The binder, an antibody Fv, covers a patch of a bacterial glutaredoxin made of short stretches of helix and the loops beside them. Part of this surface is nonpolar, and part is rich in charged and polar side chains.

Target sequence: MSSVPVLMYSTPSCPYCRMAESLLRSKGVTPEQIRIDRDPQQRQVMTTRSHGRHTVPQIFIGEQHVGGYDDLAALDKKGLLDGLLRGKS

Starting design: VH: EVQLVESGGGLVQPGGSLRLSCAASGFSISEYYIHWVRKAPGKGLEWVARIFPLFDTTRYADSVKGRFTISADTSKNTAYLQMNSLRAEDTAVYYCSRRGSSSIPGLLYWGQGTLVTVSS VL: DIQMTQSPSSLSASVGDRVTITCRASQDIIIGLAWYQEKPGKAPKLLIYSASTLQSGVPSRFSGSRSGTDFTLTISSLQPEDFATYYCQQDFGEIWTFGQGTKVEIK

The predicted pose of the binder on its target:
């Protein structure tokens, strides 16, 4: 379950970031977090990597931009998240 | 379908108090930002406050901080705005609004508004 | 607080005109800006979020753009239903703020 790196741009007071982390931890995954409140340049990097999204969280599984919490939850509801975390979809 | 219905507006004297309600249907308020926005006569829109009910995290505009309290009761699927120490400049139509989603940061869903008049 | 300075405060235009409304942020907000349409007696309607993303169901004659801290709402060919007041709003900060509004009136 931990073979594919998971990265999340976040802030410490972000409710959707807490919900996304909780969902990923329920799959046995602890995402690496980039704190955009500590590093303002990372907010620009996040916006660029997420193709113009400025909200947190922004979640990457391997090289794939998943999106925010709503996108992550939708993948899980469709049964697609587990495969993505394993690196085979 | 997402619906928001405000109530509790009315006429109140300066220094008085009112509590506004925002009854939600079609979604659970616990996992969405709920906002209050107001429009005073002859003026523009002003953001007032927000809450994320699941974690009870709140923010307020400086113009109302210390006088207004936003809250939510998830068992009733209702948000509230407690307004104390009311002033004439608080006279406005008050809207309850929900952010679209974690990916749609704009205020997508709005109630009909409730009028608050603060006058002697 | 992040101040949003909107201009003009009002304008008169005819059906078919290209209308441009501007909004300037007092600090860098990246793309954290939305545009709303307000008609008398109605709640505001979200038109554009994230500076340039058109909300579902909004006509393609509406567009948004950004140059630094300057943001523009454009209506490419004004229609009768577009006479309204328009607001920009920043969602970048912890405290949200609206511009003062622009009333678009029939000439």
């Amino acid at each position: 379950m931990s073979s594919v790196p998971v990265l999340m741009y976040s802030t410490p007071s972000c409710p959707y970031c807490r919900m996304a982390e909780s969902l990923l931890r329920s799959k046995g995954v602890t995402p690496e977090q980039i704190r955009i409140d500590r590093d303002p340049q990372q907010r620009q990097v996040m916006t660029t990597r997420s193709h113009g999204r400025h909200t947190v969280p922004q979640i990457f599984i391997g090289e794939q931009h998943v999106g925010g919490y709503d996108d992550l939850a939708a993948l899980d509801k469709k049964g697609l998240l587990d495969g993505l975390l394993r690196g085979k979809s | 379908e997402v619906q928001l219905v405000e109530s509790g507006g009315g006429l109140v004297q300066p220094g008085g108090s009112l509590r506004l309600s925002c009854a939600a249907s079609g979604f659970s308020i616990s996992e969405y930002y709920i906002h209050w926005v107001r429009k005073a006569p002859g003026k523009g829109l002003e953001w007032v406050a927000r809450i994320f009910p699941l974690f009870d995290t709140t923010r307020y505009a400086d113009s109302v901080k210390g006088r207004f309290t936003i809250s939510a009761d998830t068992s009733k699927n209702t948000a509230y705005l407690q307004m104390n120490s009311l002033r004439a400049e608080d006279t406005a139509v008050y809207y309850c609004s929900r952010r679209g989603s974690s990916s749609i940061p704009g205020l997508l869903y709005w109630g009909q508004g409730t009028l608050v008049t603060v006058s002697s | 607080d992040i101040q949003m300075t909107q201009s003009p405060s009002s304008l008169s235009a005819s059906v078919g005109d290209r209308v441009t409304i501007t909004c300037r942020a007092s600090q860098d907000i990246i793309i954290g800006l939305a545009w709303y349409q307000e008609k008398p007696g109605k709640a505001p309607k979200l038109l554009i979020y994230s500076a340039s993303t058109l909300q579902s169901g909004v006509p393609s004659r509406f567009s948004g753009s950004r140059s630094g801290t300057d943001f523009t709402l454009t209506i490419s060919s004004l229609q009768p239903e577009d006479f309204a007041t328009y607001y920009c709003q920043q969602d970048f900060g912890e405290i949200w703020t609206f511009g003062q509004g622009t009333k678009v009136e029939i000439k």

Binder residues carry H: for the heavy chain or L: for the light chain, and target residues have no prefix. Numbering is sequential along each chain and follows no antibody scheme. Every structure and binding effect here is a computed estimate, and none has been measured.

At the start, CDR-H1 and CDR-H2 cover Pro15, Tyr16, Arg18 and Met19. CDR-H3 reaches Thr55, Tyr69 and Asp70, while the light chain lies across Arg43, Gln44, Thr47, Gly52 and His54. Each round applies its replacements to the incumbent, the best design so far.

The first round takes L:Asp91 to Tyr, which is predicted to hurt binding badly. The aspartate in CDR-L3 hydrogen-bonds to His54, whereas the tyrosine variant cannot be placed on the target with confidence. Trading a short carboxylate for a bulky ring may both remove that bond and crowd the site.

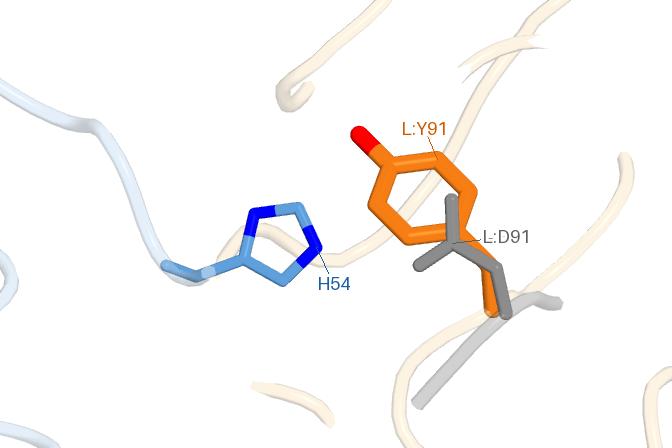
L:Asp91 to Tyr beside His54, with the old side chain in gray, the new one in orange and target residues in blue. Only one of the repeated predictions is pictured each time, with dashes for its possible hydrogen bonds; the text goes by what most predictions agree on, which may be fewer bonds.

Under H:Glu31 to Met and H:Ser101 to Asn, predicted affinity falls steeply. H:Glu31 rests against Met19 and makes a backbone hydrogen bond to Tyr16, while H:Ser101 only grazes Tyr16 and Asp70. The variant has no reliable pose, so there are no new contacts to inspect, and the loss cannot be assigned to either replacement.

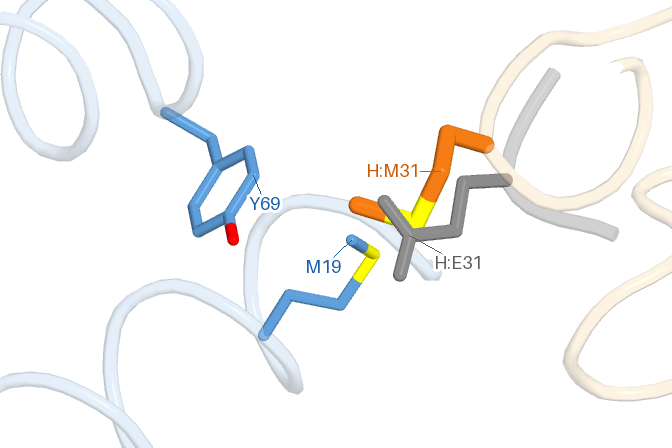
H:Glu31 to Met, with Met19 and Tyr69.

With H:Ile29 to Phe in place, the incumbent is outperformed as a predicted binder. Neither side chain keeps a steady hold on the target, so direct contacts do not explain the gain. The larger ring may support CDR-H1 from within the antibody. The replacement is carried forward, and in this new incumbent H:Ser101 hydrogen-bonds to Asp70, and H:Ser103 to Arg53, Asp70 and Asp71.

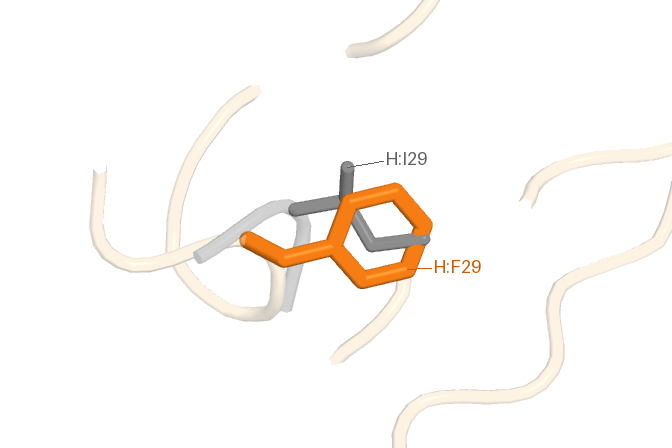
H:Ile29 to Phe, with no target residue near enough to draw.

If H:Ser102 to Thr is introduced, binding is expected to weaken. The serine in CDR-H3 fits against Tyr16 and Asp70 and hydrogen-bonds to the backbone of Tyr69. Threonine keeps the packing and bonds to Asp70, but lets go of Tyr69. Next door, H:Ser101 and H:Ser103 lose bonds to Asp70, and H:Ser103 also releases Arg53. Even an added methyl group seems enough to disturb this loop.

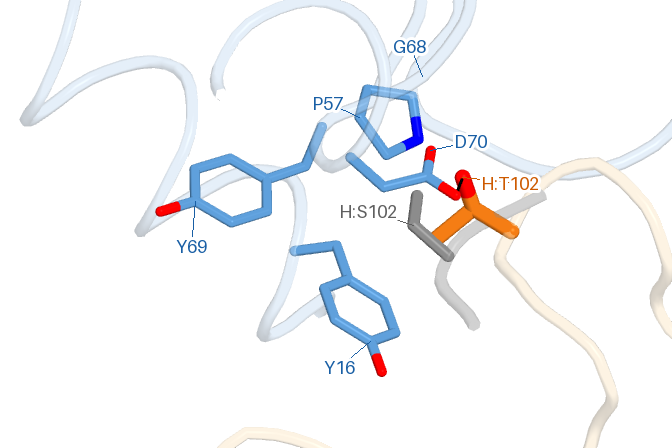
H:Ser102 to Thr among Tyr16, Gly68, Tyr69 and Asp70.

Against the incumbent, the L:Ile31 to Arg variant roughly ties on predicted affinity. Isoleucine in CDR-L1 lies on Thr47, Gly52 and His54, and arginine retains only Gly52. Hydrogen bonds also disappear between H:Ser102 and Thr55, H:Ser103 and Arg53, and L:Ser50 and His54. The tie suggests that these contacts are individually modest or are compensated in some unseen way. The incumbent stays.

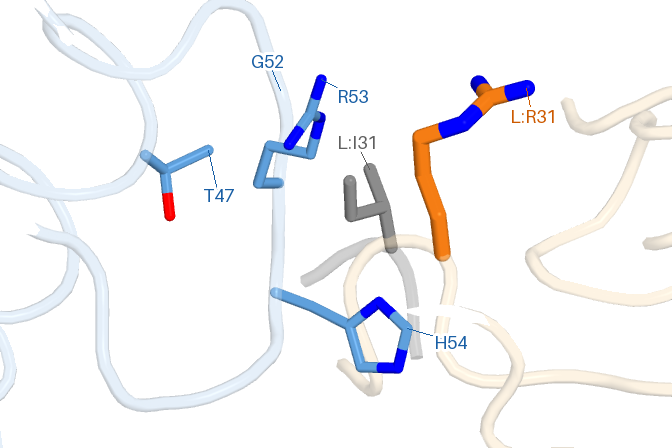
L:Ile31 to Arg near Thr47, Gly52, Arg53 and His54.

Next come H:Phe52 to Trp and L:Ser50 to Glu, which together do heavy damage to predicted binding. H:Phe52 sits on Pro15, Tyr16 and Met19, and L:Ser50 hydrogen-bonds to His54. No dependable bound arrangement emerges for the variant. Tryptophan may be too large for the nonpolar patch, or glutamate may fit poorly by His54, but the round does not separate the two.

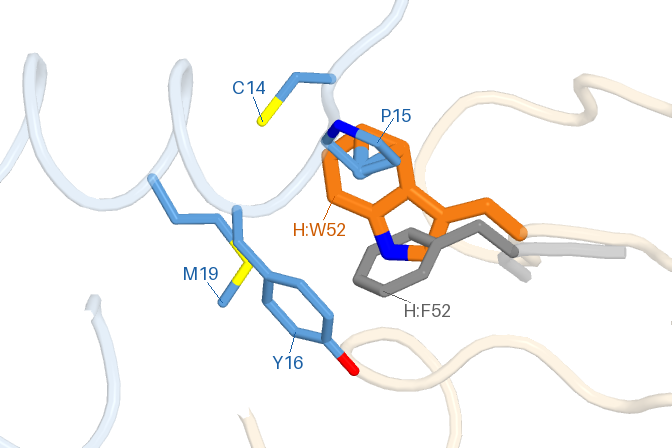
H:Phe52 to Trp, with Cys14, Pro15, Tyr16 and Met19.

Under H:Ser101 to Asp, modelled affinity goes down. A hydroxyl that bonds to Asp70 gives way to a negative charge close to that same carboxylate, and repulsion is the likely cost. H:Ser102 also changes partners, leaving Tyr16, Thr55 and Tyr69 for bonds with Arg53, Asp70 and Asp71. These new bonds evidently do not make up the difference.

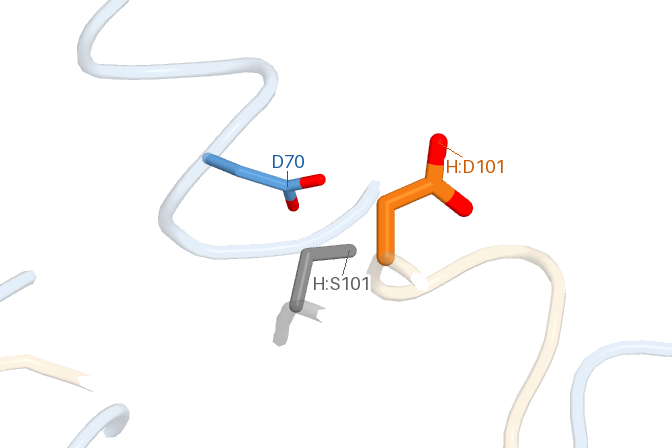
H:Ser101 to Asp beside Asp70.

If H:Arg99 to Tyr and H:Ser103 to Asn go ahead, the incumbent remains the better predicted binder. The tyrosine settles against Tyr16, which the arginine only brushes. The asparagine keeps the serine's bonds to Arg53 and Asp71 but loses those to Asp70, and L:Ile31 comes off Thr47. Added packing on Tyr16 is thus no guarantee of a gain, though either replacement could be responsible for the decline.

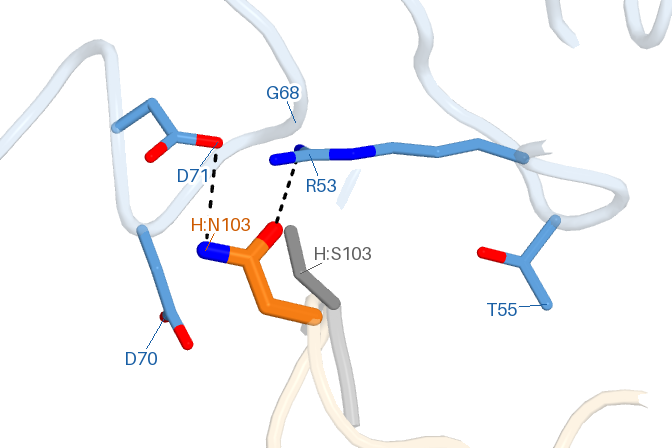
H:Ser103 to Asn, with Arg53, Asp70 and Asp71.

If H:Ser103 to His is introduced, binding is predicted to stay about the same. Histidine both bonds to and lies against Arg53 and Asp71, while giving up the serine's bonds to Asp70. H:Ser101 loses its Asp70 bond too, and H:Ser102 shifts from Tyr16 and Thr55 toward Asp70 and Asp71. The position appears to have room for a larger polar side chain, with gains and losses balancing. The serine is retained.

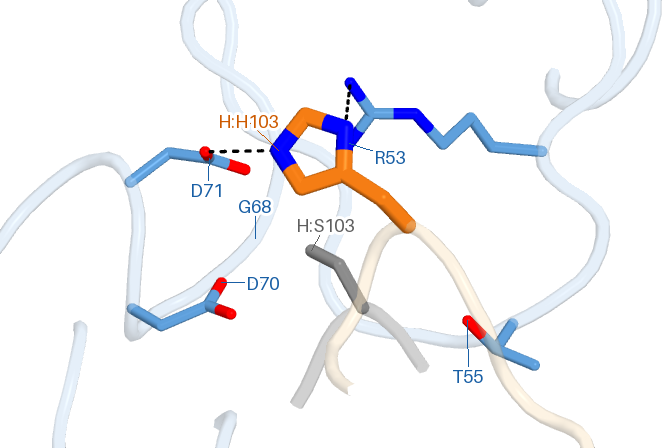
H:Ser103 to His, with Arg53, Asp70 and Asp71.

Against the incumbent, the variant with L:Ser50 to Arg and L:Asp91 to Glu loses by a wide margin on predicted affinity. Both original side chains hydrogen-bond to His54. The arginine instead presses on Arg53, bringing positive charges together, while the longer glutamate lies against His54 and reaches it through a backbone bond. CDR-H3 also loses bonds to Arg53, Thr55 and Tyr69. Repulsion and an altered fit at His54 may both contribute.

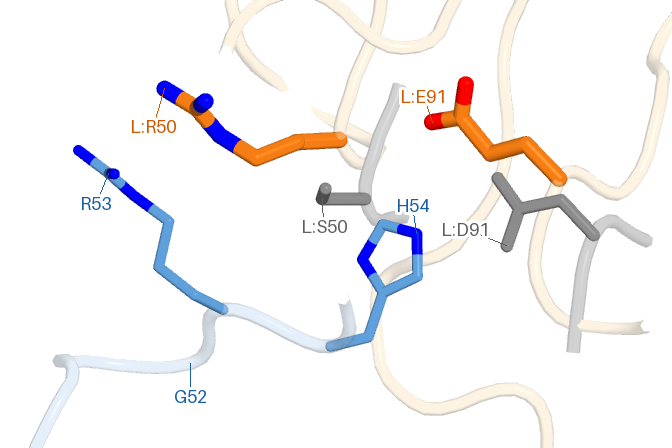
L:Ser50 to Arg and L:Asp91 to Glu around Gly52, Arg53 and His54.

Now consider H:Ser101 to Thr with L:Gly32 to Asp, a pair predicted to weaken binding severely. The aspartate forms a salt bridge with Arg43, where the glycine merely skims His54. The threonine, however, hardly reaches Asp70, the serine's hydrogen-bond partner. H:Ser103 also loses Arg53 and Asp71, and H:Tyr33 leaves Tyr16. Whichever replacement drives the loss, an attractive charge pair does not rescue the wider interface.

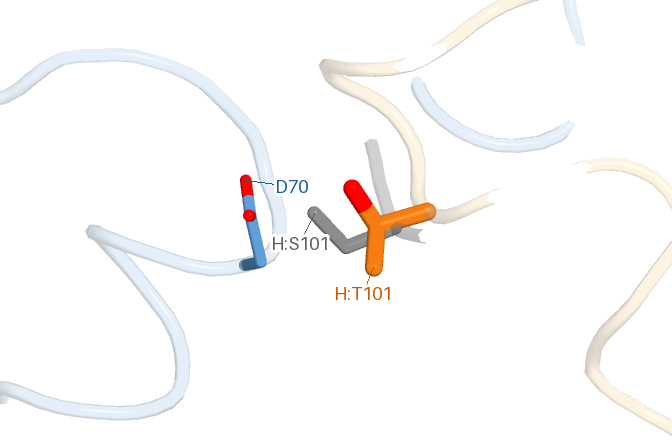
H:Ser101 to Thr beside Asp70.

Under H:Ser102 to His, computed affinity drops. The ring still touches Asp70, but the serine's packing on Tyr16 and its bonds to Thr55 and Tyr69 are gone. The neighboring serines lose bonds to Asp70 and Asp71. Threonine and histidine both give up the Tyr69 backbone bond, which suggests that only a small side chain fits well enough to make it.

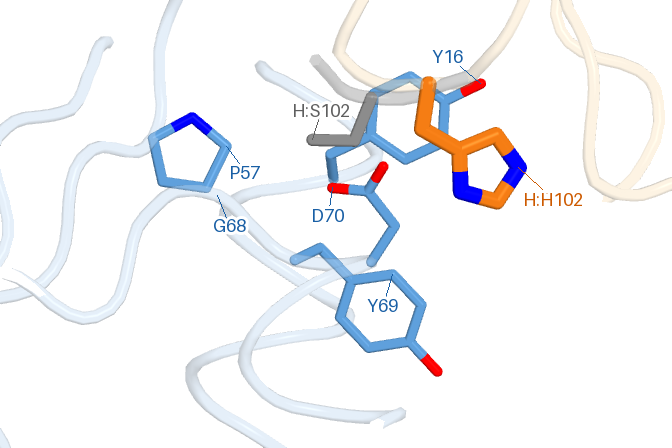
H:Ser102 to His among Tyr16, Gly68, Tyr69 and Asp70.

If L:Ile31 to Tyr and L:Trp96 to Ala go ahead, the incumbent is overtaken on predicted binding. Tyrosine keeps the isoleucine's contact with Thr47 and Gly52, though not His54. Position L:96, in CDR-L3, has no steady target contact before or after. The bonds from H:Ser102 to Thr55 and from L:Ser50 to His54 disappear, so the contacts offer no clear reason for the gain. A broader ring against the target or a rearrangement within the Fv could be involved. Both replacements are carried forward.

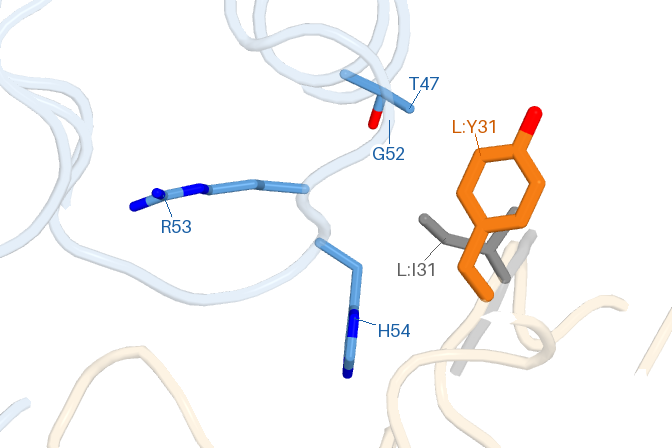
L:Ile31 to Tyr near Thr47, Gly52, Arg53 and His54.

If L:Ser50 to Arg is introduced alone, binding is expected to weaken. In this incumbent the CDR-L2 serine is only in light contact with His54, so it has little to give up. The arginine again crowds Arg53, and H:Ser101 loses its packing on Asp70. With no accompanying replacement, this result supports the inference that a positive charge beside Arg53 is costly.

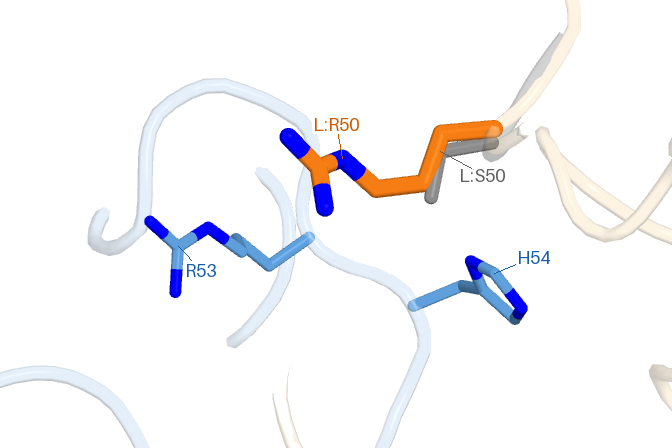
L:Ser50 to Arg, with Arg53 and His54.

Against the incumbent, the H:Pro105 to Phe variant loses heavily on predicted affinity. The proline rests on Thr55, and the phenylalanine variant yields no trustworthy pose. Proline is compact and restricts the backbone, so the replacement may loosen CDR-H3 as well as put too much bulk against the target.

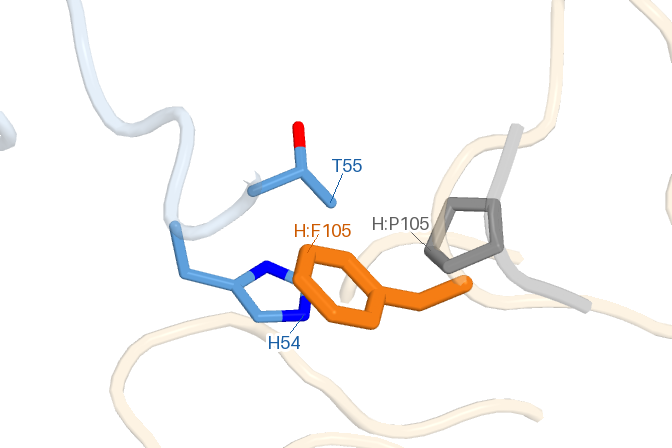
H:Pro105 to Phe near His54 and Thr55, with the variant laid onto the earlier design's pose.

Consider H:Ser101 to Asn with L:Gly32 to Ser, which together improve predicted binding. Asparagine stays against Asp70 without the serine's hydrogen bond, and L:Ser32 has no lasting target contact. H:Tyr33 leaves Tyr16, and H:Ser103 loses its bond to Arg53 and its backbone bond to Asp70. These changes do not account for the gain, and neither replacement can claim it alone. Both are kept. Asparagine at H:101 also appeared in the second round, so H:Glu31 to Met is the likelier culprit there, although the background differs.

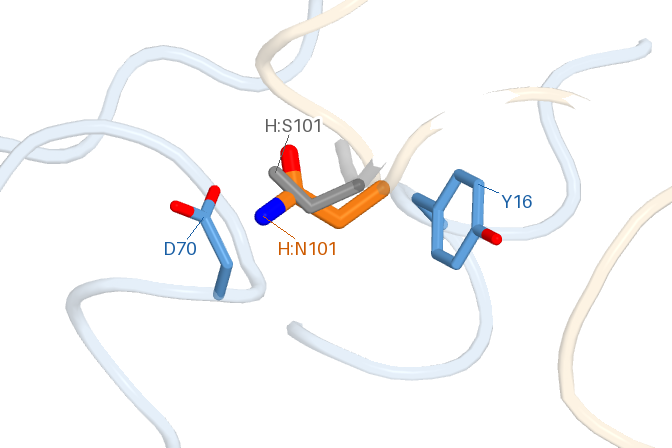
H:Ser101 to Asn, with Tyr16 and Asp70.

This variant is the best overall. It carries H:Ile29 to Phe, H:Ser101 to Asn, L:Ile31 to Tyr, L:Gly32 to Ser and L:Trp96 to Ala. It is predicted to bind far better than the starting design, with a confidently modelled interface in which L:Tyr31 now rests on His54.

Final design: VH: EVQLVESGGGLVQPGGSLRLSCAASGFSFSEYYIHWVRKAPGKGLEWVARIFPLFDTTRYADSVKGRFTISADTSKNTAYLQMNSLRAEDTAVYYCSRRGNSSIPGLLYWGQGTLVTVSS VL: DIQMTQSPSSLSASVGDRVTITCRASQDIIYSLAWYQEKPGKAPKLLIYSASTLQSGVPSRFSGSRSGTDFTLTISSLQPEDFATYYCQQDFGEIATFGQGTKVEIK

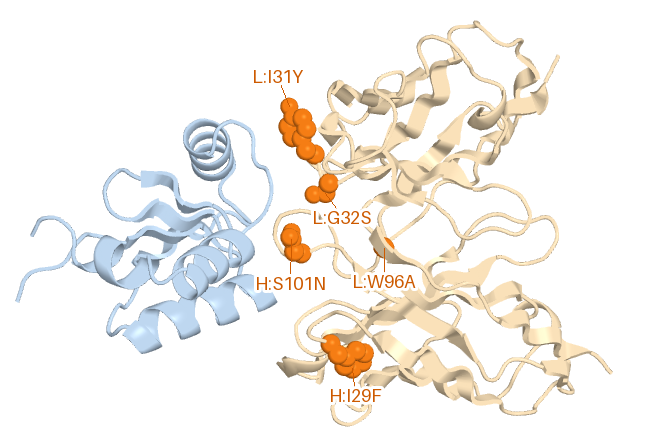
The whole final complex, with the target in pale blue, the binder in pale orange and side chains that differ from the start as orange spheres.

For this target, the predictions favor keeping aromatic and aliphatic cover over Pro15, Tyr16, Arg18 and Met19, supplied by H:Tyr33, H:Phe52, H:Leu54 and H:Phe55, with H:Glu31 alongside. Around Tyr69 and Asp70 they favor neutral polar side chains: a small serine at H:102, serine or asparagine at H:101, and serine or histidine at H:103. Proline at H:105 suits Thr55. In the light chain, L:Ile30 covers Arg43, L:31 accepts large side chains, and L:91 fares best as aspartate among the residues tried. Positions with no steady target contact also deserve attention, as H:Phe29 shows.

The predictions disfavor a negative charge at H:101 beside Asp70, a positive charge at L:50 beside Arg53, and extra bulk at H:102, H:105 or L:91. They also give no assured reward for a new salt bridge or hydrogen bond, so each replacement is best judged by how the whole interface responds.